A phenylalanine on a strand of the target offers a binder a broad aromatic surface, with small nonpolar residues and acidic side chains nearby. The target is an archaeal DUF2283 domain-containing protein, possibly a single domain of it, and the binder is a 125-residue nanobody. All structures and binding effects described here are predicted by computation, and none has been measured.

Target sequence: MNKFNFDYSEYSDILHIHKDGYVTKGSAEVGDFTLDFDSNEEIVGIEIENASEFFNNLDIDKVSLNEMKGAEFVIDKRNPQCNLIFLKLQLQNSIKKIPIPMPVVA

Starting nanobody: QVQLVESGGGSVQAGGSLRLSCAASGQTSSIRTVGWFRQAPGKEREGVAALITSDGSTYYADSVKGRFTVSLDNAKNTVYLQMNSLKPEDTALYYCAAARLKIRGPYLQGLYDYWGQGTQVTVSA

Predicted complex (target, then binder):
């Protein structure tokens, strides 16, 4: 399993999750999400703007984001029509698994 | 639907210059990124440059940085690739591509929605 680095800034309200040891070569913006890609066009990072608003709709408040102990993601490519990104957030008292469907680029 | 038509390809000697044009038509208001890609015989297609239409930000592959410049003429719905100090290694079929996403970098060809037919650039030693 790859290690992840994460950061949530209450000031900017941005959650950033990145695979440790991977280098970003480009990025693409999809809504409030920015996907970072390496030289093989694999997703190596995710940046979520307006994170408190996004996660509040999932009953994860700003305090929980500030106190988060871990964050990682897994990309499920089994559906050729749509990549599915699973976020796994280790909050202080719980673990949340959040599926995010993303369009597959042909 | 968006249609892209490249022009300006041709033959030049090493050290020379060419300017490629990419004229866009159709539902162009949806385009957020225009990119230039190239494919030499026997090689995979590779990214050359990209331009973000909303703010004019540009990105270049390392192999062309400092020699190539991408620009946009909004009035003509046309993106240009100015190629200076051309080398034989720049010989390739050059493609214009457009995406509905903002793509920051010249590499992510799989994210481009519309493609032109290509224009040949040949650089002789």
């Amino acid at each position: 399993m790859n290690k992840f680095n994460f950061d949530y800034s209450e000031y900017s309200d941005i959650l950033h999750i990145h695979k440790d040891g991977y280098v970003t070569k480009g990025s693409a913006e999809v809504g409030d999400f920015t996907l970072d890609f390496d030289s093989n066009e694999e997703i190596v990072g995710i940046e979520i703007e307006n994170a408190s608003e996004f996660f509040n709709n999932l009953d994860i408040d700003k305090v929980s984001l500030n106190e988060m102990k871990g964050a990682e993601f897994v990309i499920d490519k089994r559906n050729p029509q749509c990549n599915l990104i699973f976020l796994k957030l280790q909050l202080q008292n719980s673990i949340k698994k959040i599926p995010i469907p993303m369009p597959v680029v042909a | 639907q968006v249609q892209l038509v490249e022009s300006g390809g041709g033959s030049v000697q090493a050290g020379g210059s060419l300017r490629l044009s990419c004229a866009a038509s159709g539902q162009t208001s949806s385009i957020r990124t225009v990119g230039w890609f190239r494919q030499a015989p026997g090689k995979e297609r590779e990214g050359v440059a990209a331009l973000i239409t909303s703010d004019g930000s540009t990105y270049y592959a390392d192999s062309v940085k400092g020699r190539f410049t991408v620009s946009l003429d909004n009035a003509k719905n046309t993106v240009y690739l100015q190629m200076n100090s051309l080398k034989p290694e720049d010989t390739a079929l050059y493609y214009c591509a457009a995406a509905r996403l903002k793509i920051r970098g010249p590499y992510l060809q799989g994210l481009y929605d519309y493609w032109g037919q290509g224009t040949q650039v040949t650089v002789s030693a």

Residues are numbered sequentially along each chain, not by an antibody scheme. The starting binder meets the target through its CDR3 loop. Binder Lys102 and Arg104 form backbone-to-backbone hydrogen bonds with target Glu29 and Ser27, respectively, and Arg104 also makes a salt bridge with Glu29. Binder Leu108 and Leu111 lie against the phenylalanine, Phe37. Each step alters the working design, the best so far, and is compared with it.

## Step 1: L108G

With L108G in place, the binder is predicted to bind less well. Its Leu108 rests against target Gly26, Ser27, Phe37 and Glu41, and glycine has no side chain to cover that surface. The variant cannot be placed on the target with confidence, so lost packing is only a possible explanation. Leucine stays.

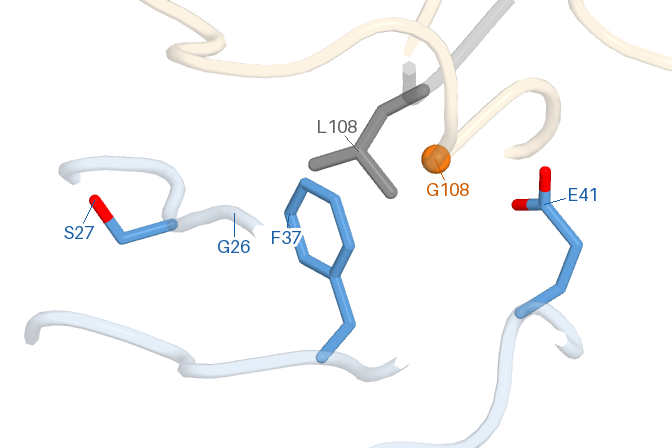
L108G beside target Gly26, Ser27, Phe37 and Glu41, with the old side chain in gray, the new in orange and target residues in blue. Here and below, any dashes link polar atoms that lie close in one sampled model; a bond that most other predictions lack is treated as absent in the text.

## Step 2: G110M

G110M gives a binder predicted to be on a par with the working design. Binder Gly110 only grazes target Glu41 and Ala106, whereas methionine packs against Phe37 and Glu41. However, binder Gln109 loses its backbone hydrogen bond to Glu41, and Leu111 leaves target Val105. Gains and losses may cancel, and the substitution is not kept.

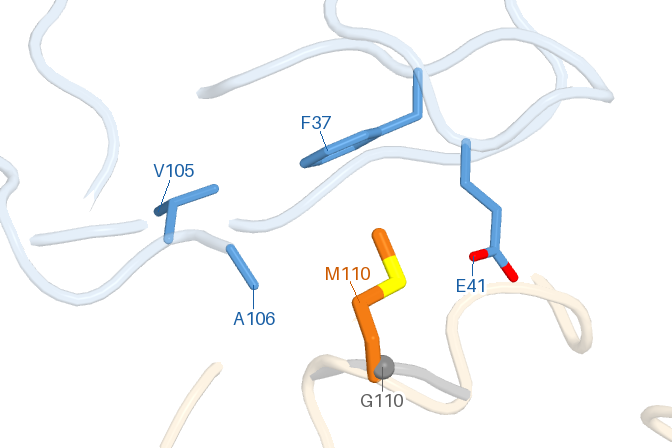
G110M with target Phe37, Glu41, Val105 and Ala106.

## Step 3: V34L

Set against the working design, V34L is about equivalent in computed binding. Neither valine nor leucine at this CDR1 position makes lasting contact with the target, which fits a neutral result. Valine remains.

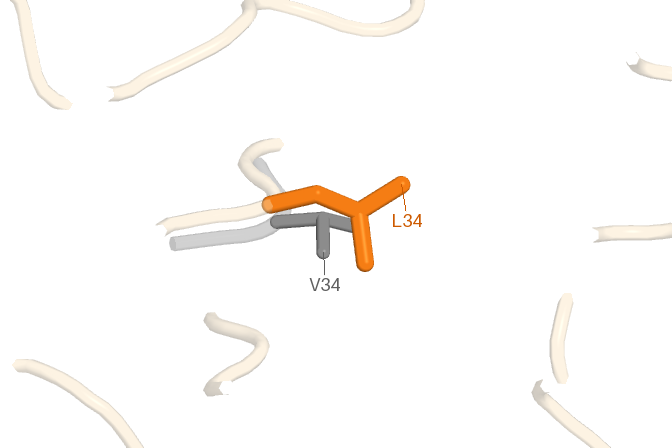
V34L, with no target residue near enough to be drawn.

## Step 4: L101P+K102S+Y107K

With L101P+K102S+Y107K, predicted affinity falls. In the working design, binder Leu101 touches target Val30, Lys102 pairs with Glu29, and Tyr107 lies against Lys25. Proline could distort the backbone beside the pairing, and a new lysine could be repelled by Lys25. No reliable bound arrangement emerges to test either idea, and all three substitutions are dropped.

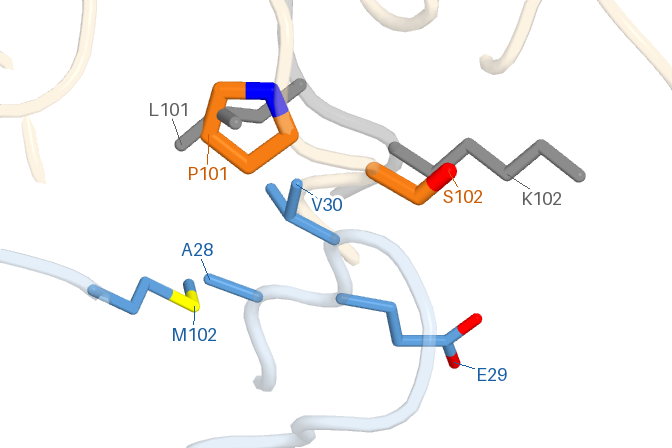
K102S and L101P with target Ala28, Glu29, Val30 and Met102.

## Step 5: L108G+G110M+L111F

The L108G+G110M+L111F variant is expected to be better able to bind, and it becomes the working design. Binder residue 111, which as leucine touches target Phe37 and Val105, now lays an aromatic ring against Ala28, Leu35 and Phe37. Met110 reaches target Ile43, and Gly108 trades side-chain packing for a backbone hydrogen bond to Glu41. Binder Ile103 and Tyr107 also settle against Phe37, with Tyr107 reaching Ser39 too.

L108G alone is unfavorable and G110M alone neutral, so their effects may depend on their neighbors. Removing Leu108 perhaps lets the loop repack around Phe37, although this step cannot apportion the credit.

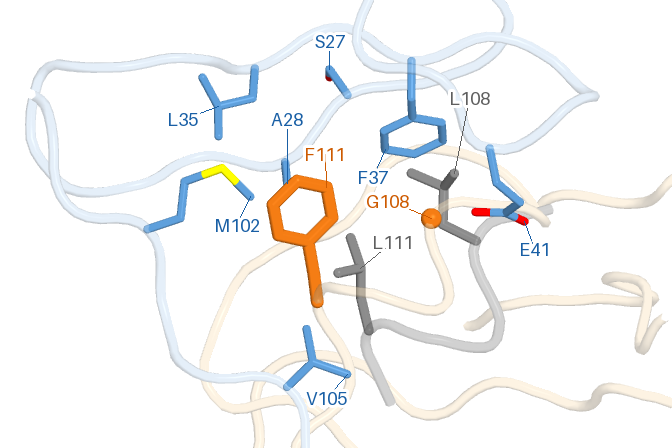
L111F and L108G with target Ser27, Ala28, Leu35, Phe37, Glu41, Met102 and Val105.

## Step 6: L101T+G105S+Y107D

Relative to the working design, L101T+G105S+Y107D is predicted to bind far worse. The substitutions put polar groups at binder Leu101, against target Val30; at Gly105, which brushes Lys25 and Gly26; and at Tyr107, against Lys25, Phe37 and Ser39. The modelled complex is too uncertain to show which does the damage, and none is retained.

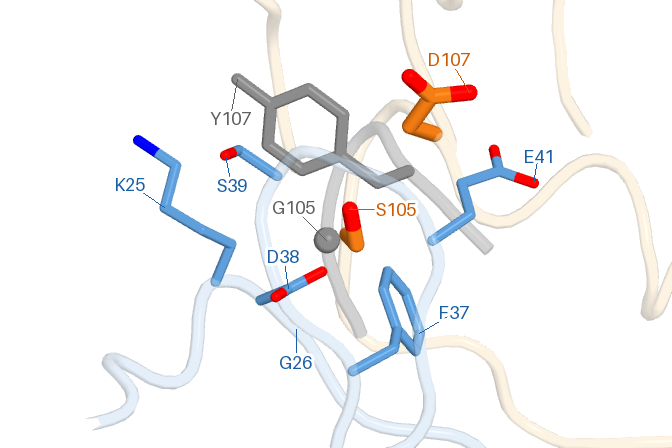
Y107D and G105S with target Lys25, Gly26, Phe37, Asp38, Ser39 and Glu41.

## Step 7: D113G

With D113G in place, the binder is predicted to bind better, and the substitution is carried forward. Binder Asp113 has no steady partner on the target, and glycine only skims Val105 and Ala106, so contacts do little to explain the gain. Glycine may free the loop's backbone, or remove an awkward side chain near the target's nonpolar end.

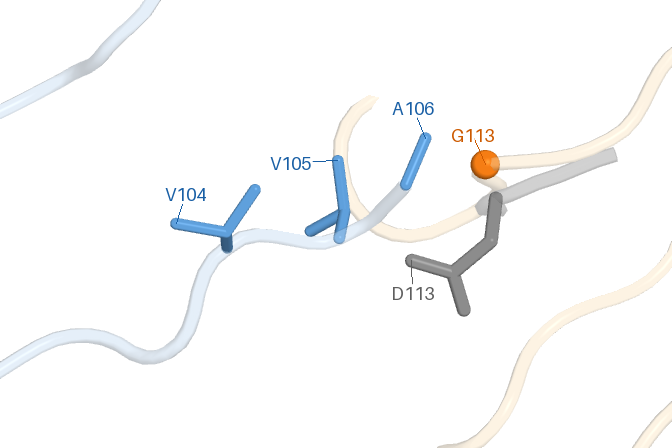
D113G with target Val104, Val105 and Ala106.

## Step 8: F111M

F111M yields a far poorer binder than the working design, by prediction. Methionine keeps target Leu35 and Phe37 and adds Met102, but gives up Ala28. Binder Ile103 and Tyr107 come away from Phe37, and Lys102 stops packing against Glu29. New contacts, from Tyr107 to target Glu41 and from Met110 to Phe37 and Asn83, do not compensate. A flexible chain seems to organize this patch less well than a flat ring, and Phe111 stays.

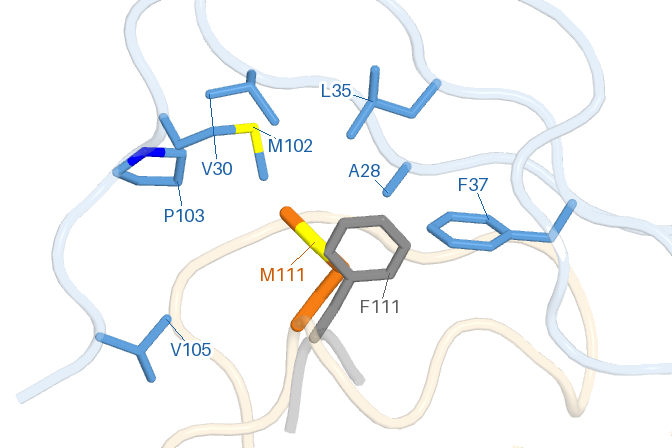
F111M with target Ala28, Val30, Leu35, Phe37 and Met102.

## Step 9: Y107W+G108M+M110E

Against the working design, Y107W+G108M+M110E is far weaker in computed binding. The binder's tryptophan, despite its size, only brushes target Phe37 and Glu41. Met108 packs against both but lacks the backbone hydrogen bond of Gly108, while Glu110 abandons Ile43 and brings a negative charge near Glu41. Binder Leu101 gains contact with Val30, but Lys102 and Gln109 lose packing on Glu29 and Glu41. Crowding and repulsion may both contribute, and the set is discarded.

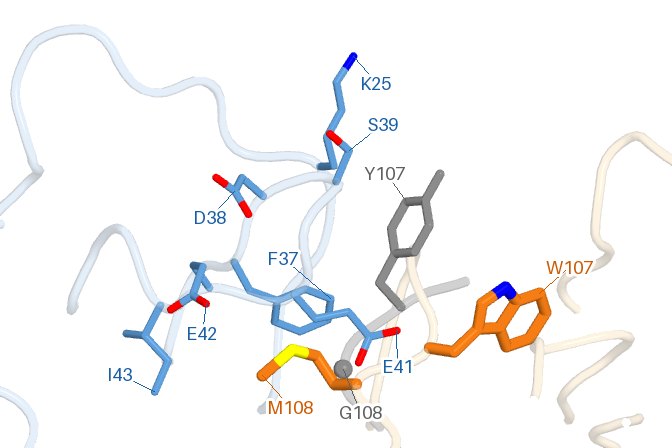
Y107W and G108M with target Lys25, Phe37, Asp38, Ser39, Glu41 and Ile43.

## Step 10: Y107D

With Y107D alone, predicted affinity drops. Aspartate still touches target Phe37, but loses Lys25 and Ser39 and sits close to the like charge of Glu41. Repulsion is a reasonable explanation, since the loss comes despite added packing by binder Leu101, Met110 and Phe111 on target Val30, Glu41 and Ile43, respectively. Tyrosine is kept.

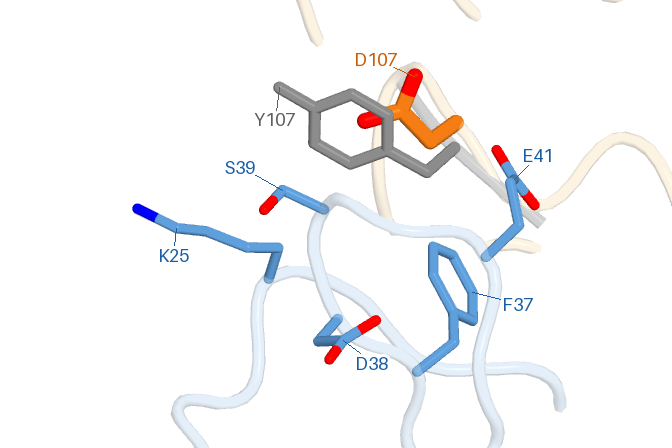
Y107D with target Lys25, Phe37, Asp38, Ser39 and Glu41.

## Step 11: G108A+Q109V+G113L

The G108A+Q109V+G113L variant is expected to be far less able to bind, and is set aside. Its contacts do not explain this. Binder residues 108 and 109 keep their backbone hydrogen bonds to target Glu41, Ala108 adds packing on Phe37, and Leu113 meets Val105. Replacing the glycines or introducing a branched valine could strain the loop, but these effects cannot be separated here.

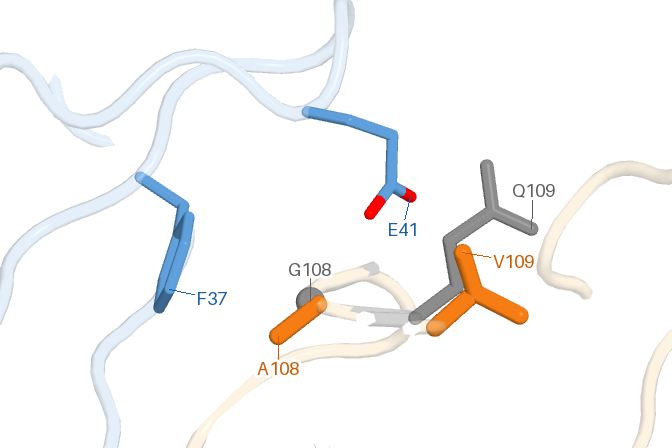
G108A and Q109V with target Phe37 and Glu41.

## Step 12: Y107R

Relative to the working design, Y107R is predicted to bind far worse. Arginine retains packing on target Phe37 and Ser39 and adds a hydrogen bond to the Ser39 backbone, while binder Met110 gains contact with Glu41. Only the contact with target Lys25 is lost, which hardly accounts for so large a fall. Since aspartate also fares poorly, a spot between an aromatic ring and both kinds of charge may disfavor charged side chains. Tyr107 remains.

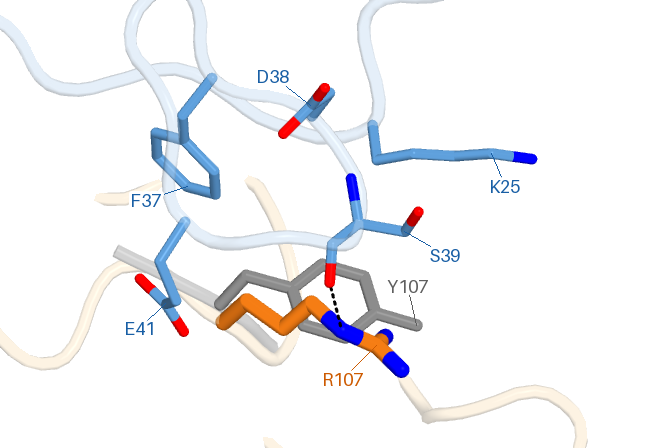
Y107R with target Lys25, Phe37, Asp38, Ser39 and Glu41.

## Step 13: F111L

With F111L restoring the original leucine, the binder is predicted to bind less well. Leucine holds on to target Phe37 but no longer reaches Ala28 or Leu35. Binder Lys102 also loses packing on Glu29, while Met110 picks up target Asn83. This reversal isolates a contribution from Phe111, which stays. Together with the methionine result, it suggests that the patch needs the ring's breadth as well as its hydrophobicity.

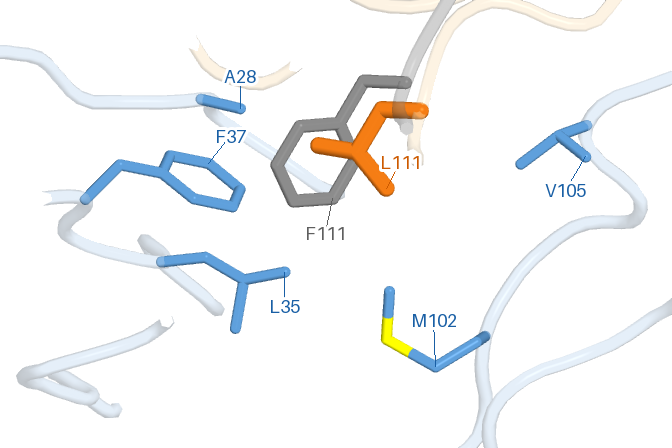
F111L with target Ala28, Leu35, Phe37, Met102 and Val105.

## Step 14: M110N

M110N makes a poorer predicted binder than the working design. Binder Met110 packs against target Ile43, whereas the shorter, polar asparagine merely grazes Val105 and Ala106. In this version of the loop, a long nonpolar side chain appears useful for reaching the isoleucine. Methionine is retained.

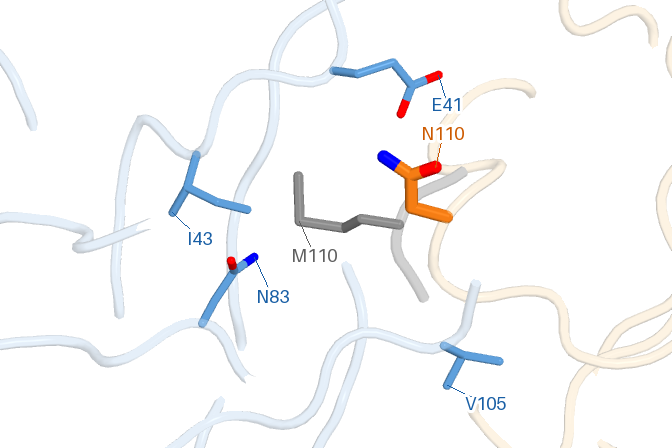
M110N with target Glu41, Ile43, Asn83 and Val105.

## Step 15: I103F+Y107S+G108L

Compared with the working design, I103F+Y107S+G108L is much weaker in computed binding. Binder Ile103 and Tyr107 both lie against target Phe37, and Gly108 bonds to Glu41 through its backbone. Added bulk at 103 and 108 could overcrowd this area, but no dependable complex is obtained and the cause stays open. None of the three is adopted.

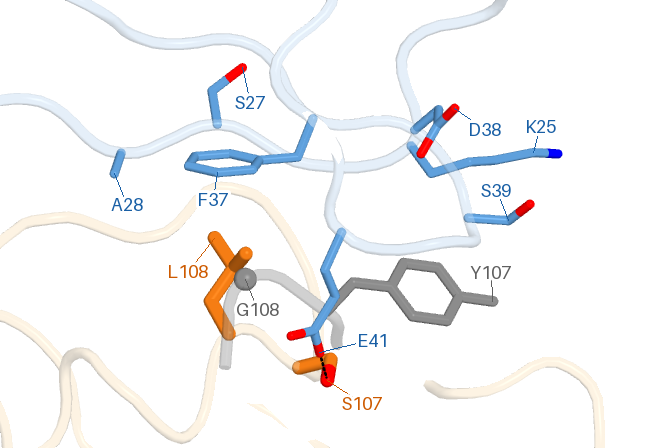
Y107S and G108L with target Lys25, Ser27, Ala28, Phe37, Ser39 and Glu41.

## Step 16: L101F

With L101F, predicted affinity rises, and the substitution joins the working design. By this stage binder Leu101 makes only glancing contact with target Glu29, Val30 and Pro103. Phenylalanine packs against both Val30 and Val105, apparently spanning the space between the strand and the end of the target chain. Binder Arg100 also gains contact with target Ala106, and Phe111 with Ile43, so the benefit may extend across the loop.

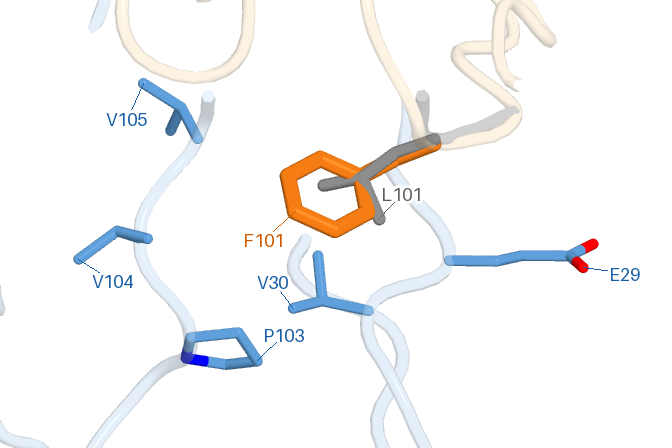
L101F with target Glu29, Val30, Pro103, Val104 and Val105.

## Step 17: G113D

The G113D variant is expected to be less able to bind. The restored aspartate packs against target Val105, which glycine barely reaches, but binder Phe101 loses that same valine. Binder Arg100 and Phe111 also part from target Ala106 and Ile43. A side chain here seems to interfere with more useful packing, in agreement with step 7, and Gly113 stays.

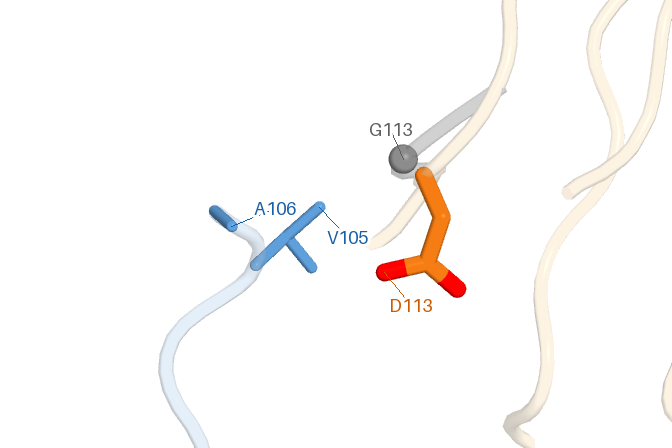
G113D with target Val105 and Ala106.

## Step 18: S30I+R32K+Y107G

Relative to the working design, S30I+R32K+Y107G is predicted to bind about equally well, and it is not adopted. Binder positions 30 and 32, in CDR1, make no sustained target contact before or after. Gly107 gives up the tyrosine's packing on target Lys25, Phe37 and Ser39, and only brushes Phe37 and Glu41. Binder Arg100 gains target Val105, while Phe111 loses Ile43. The tyrosine thus looks dispensable in this combination, so the earlier losses at 107 may owe more to the charges introduced than to the ring removed.

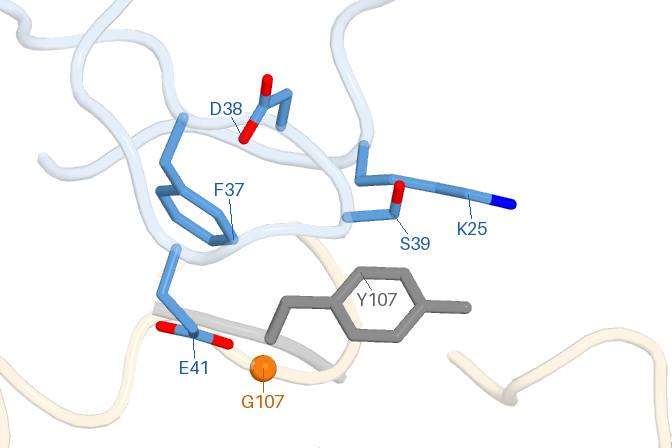
Y107G with target Lys25, Phe37, Asp38, Ser39 and Glu41.

## The resulting design

The best design overall is that of step 16, which differs from the start by L101F+L108G+G110M+L111F+D113G. It is predicted to bind far better than the starting nanobody, with a confidently modelled interface.

Final nanobody: QVQLVESGGGSVQAGGSLRLSCAASGQTSSIRTVGWFRQAPGKEREGVAALITSDGSTYYADSVKGRFTVSLDNAKNTVYLQMNSLKPEDTALYYCAAARFKIRGPYGQMFYGYWGQGTQVTVSA

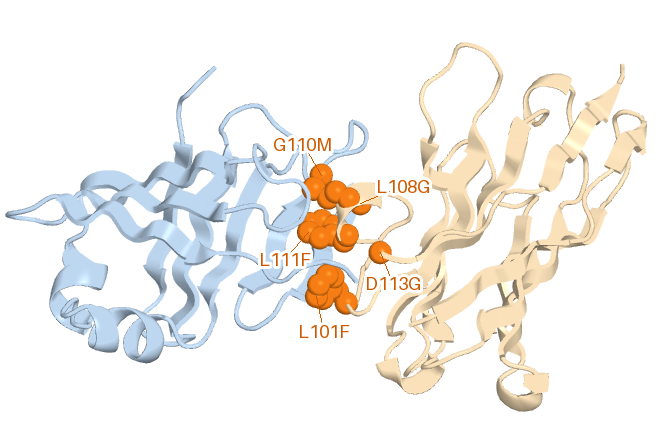
The whole final complex, with the target in pale blue, the binder in pale orange and the side chains that differ from the start as orange spheres.

## What the target asks of a binder

The predictions favor a CDR3 that pairs with the target's strand and covers the nonpolar surface around Phe37. Binder Lys102 and Arg104 provide the backbone pairing with target Glu29 and Ser27, and Arg104 adds the salt bridge to Glu29. Binder Gly108 and Gln109 hold target Glu41 through backbone hydrogen bonds, while Arg100 bonds to the backbone of Ala106 and Tyr114 packs against that residue. Most of these positions are never tested singly, so their side-chain needs remain uncertain.

The clearest preferences are for phenylalanine at binder position 111, against target Ala28, Val30, Leu35, Phe37 and Ile43, and at 101, against Val30 and Val105. Binder Ile103 adds nonpolar cover on Ala28 and Phe37, and 110 favors the reach of methionine toward Ile43. Glycine is preferred at 113, and suits 108 when accompanied by Met110 and Phe111. Tyrosine fits at 107, though it may not be essential.

The predictions argue against aspartate or arginine at 107, leucine or methionine at 111, asparagine at 110 and aspartate at 113. The CDR1 substitutions tried offer no evident gain. An added contact is a poor guide by itself, because a side chain that touches more of this target can cost its neighbors their packing.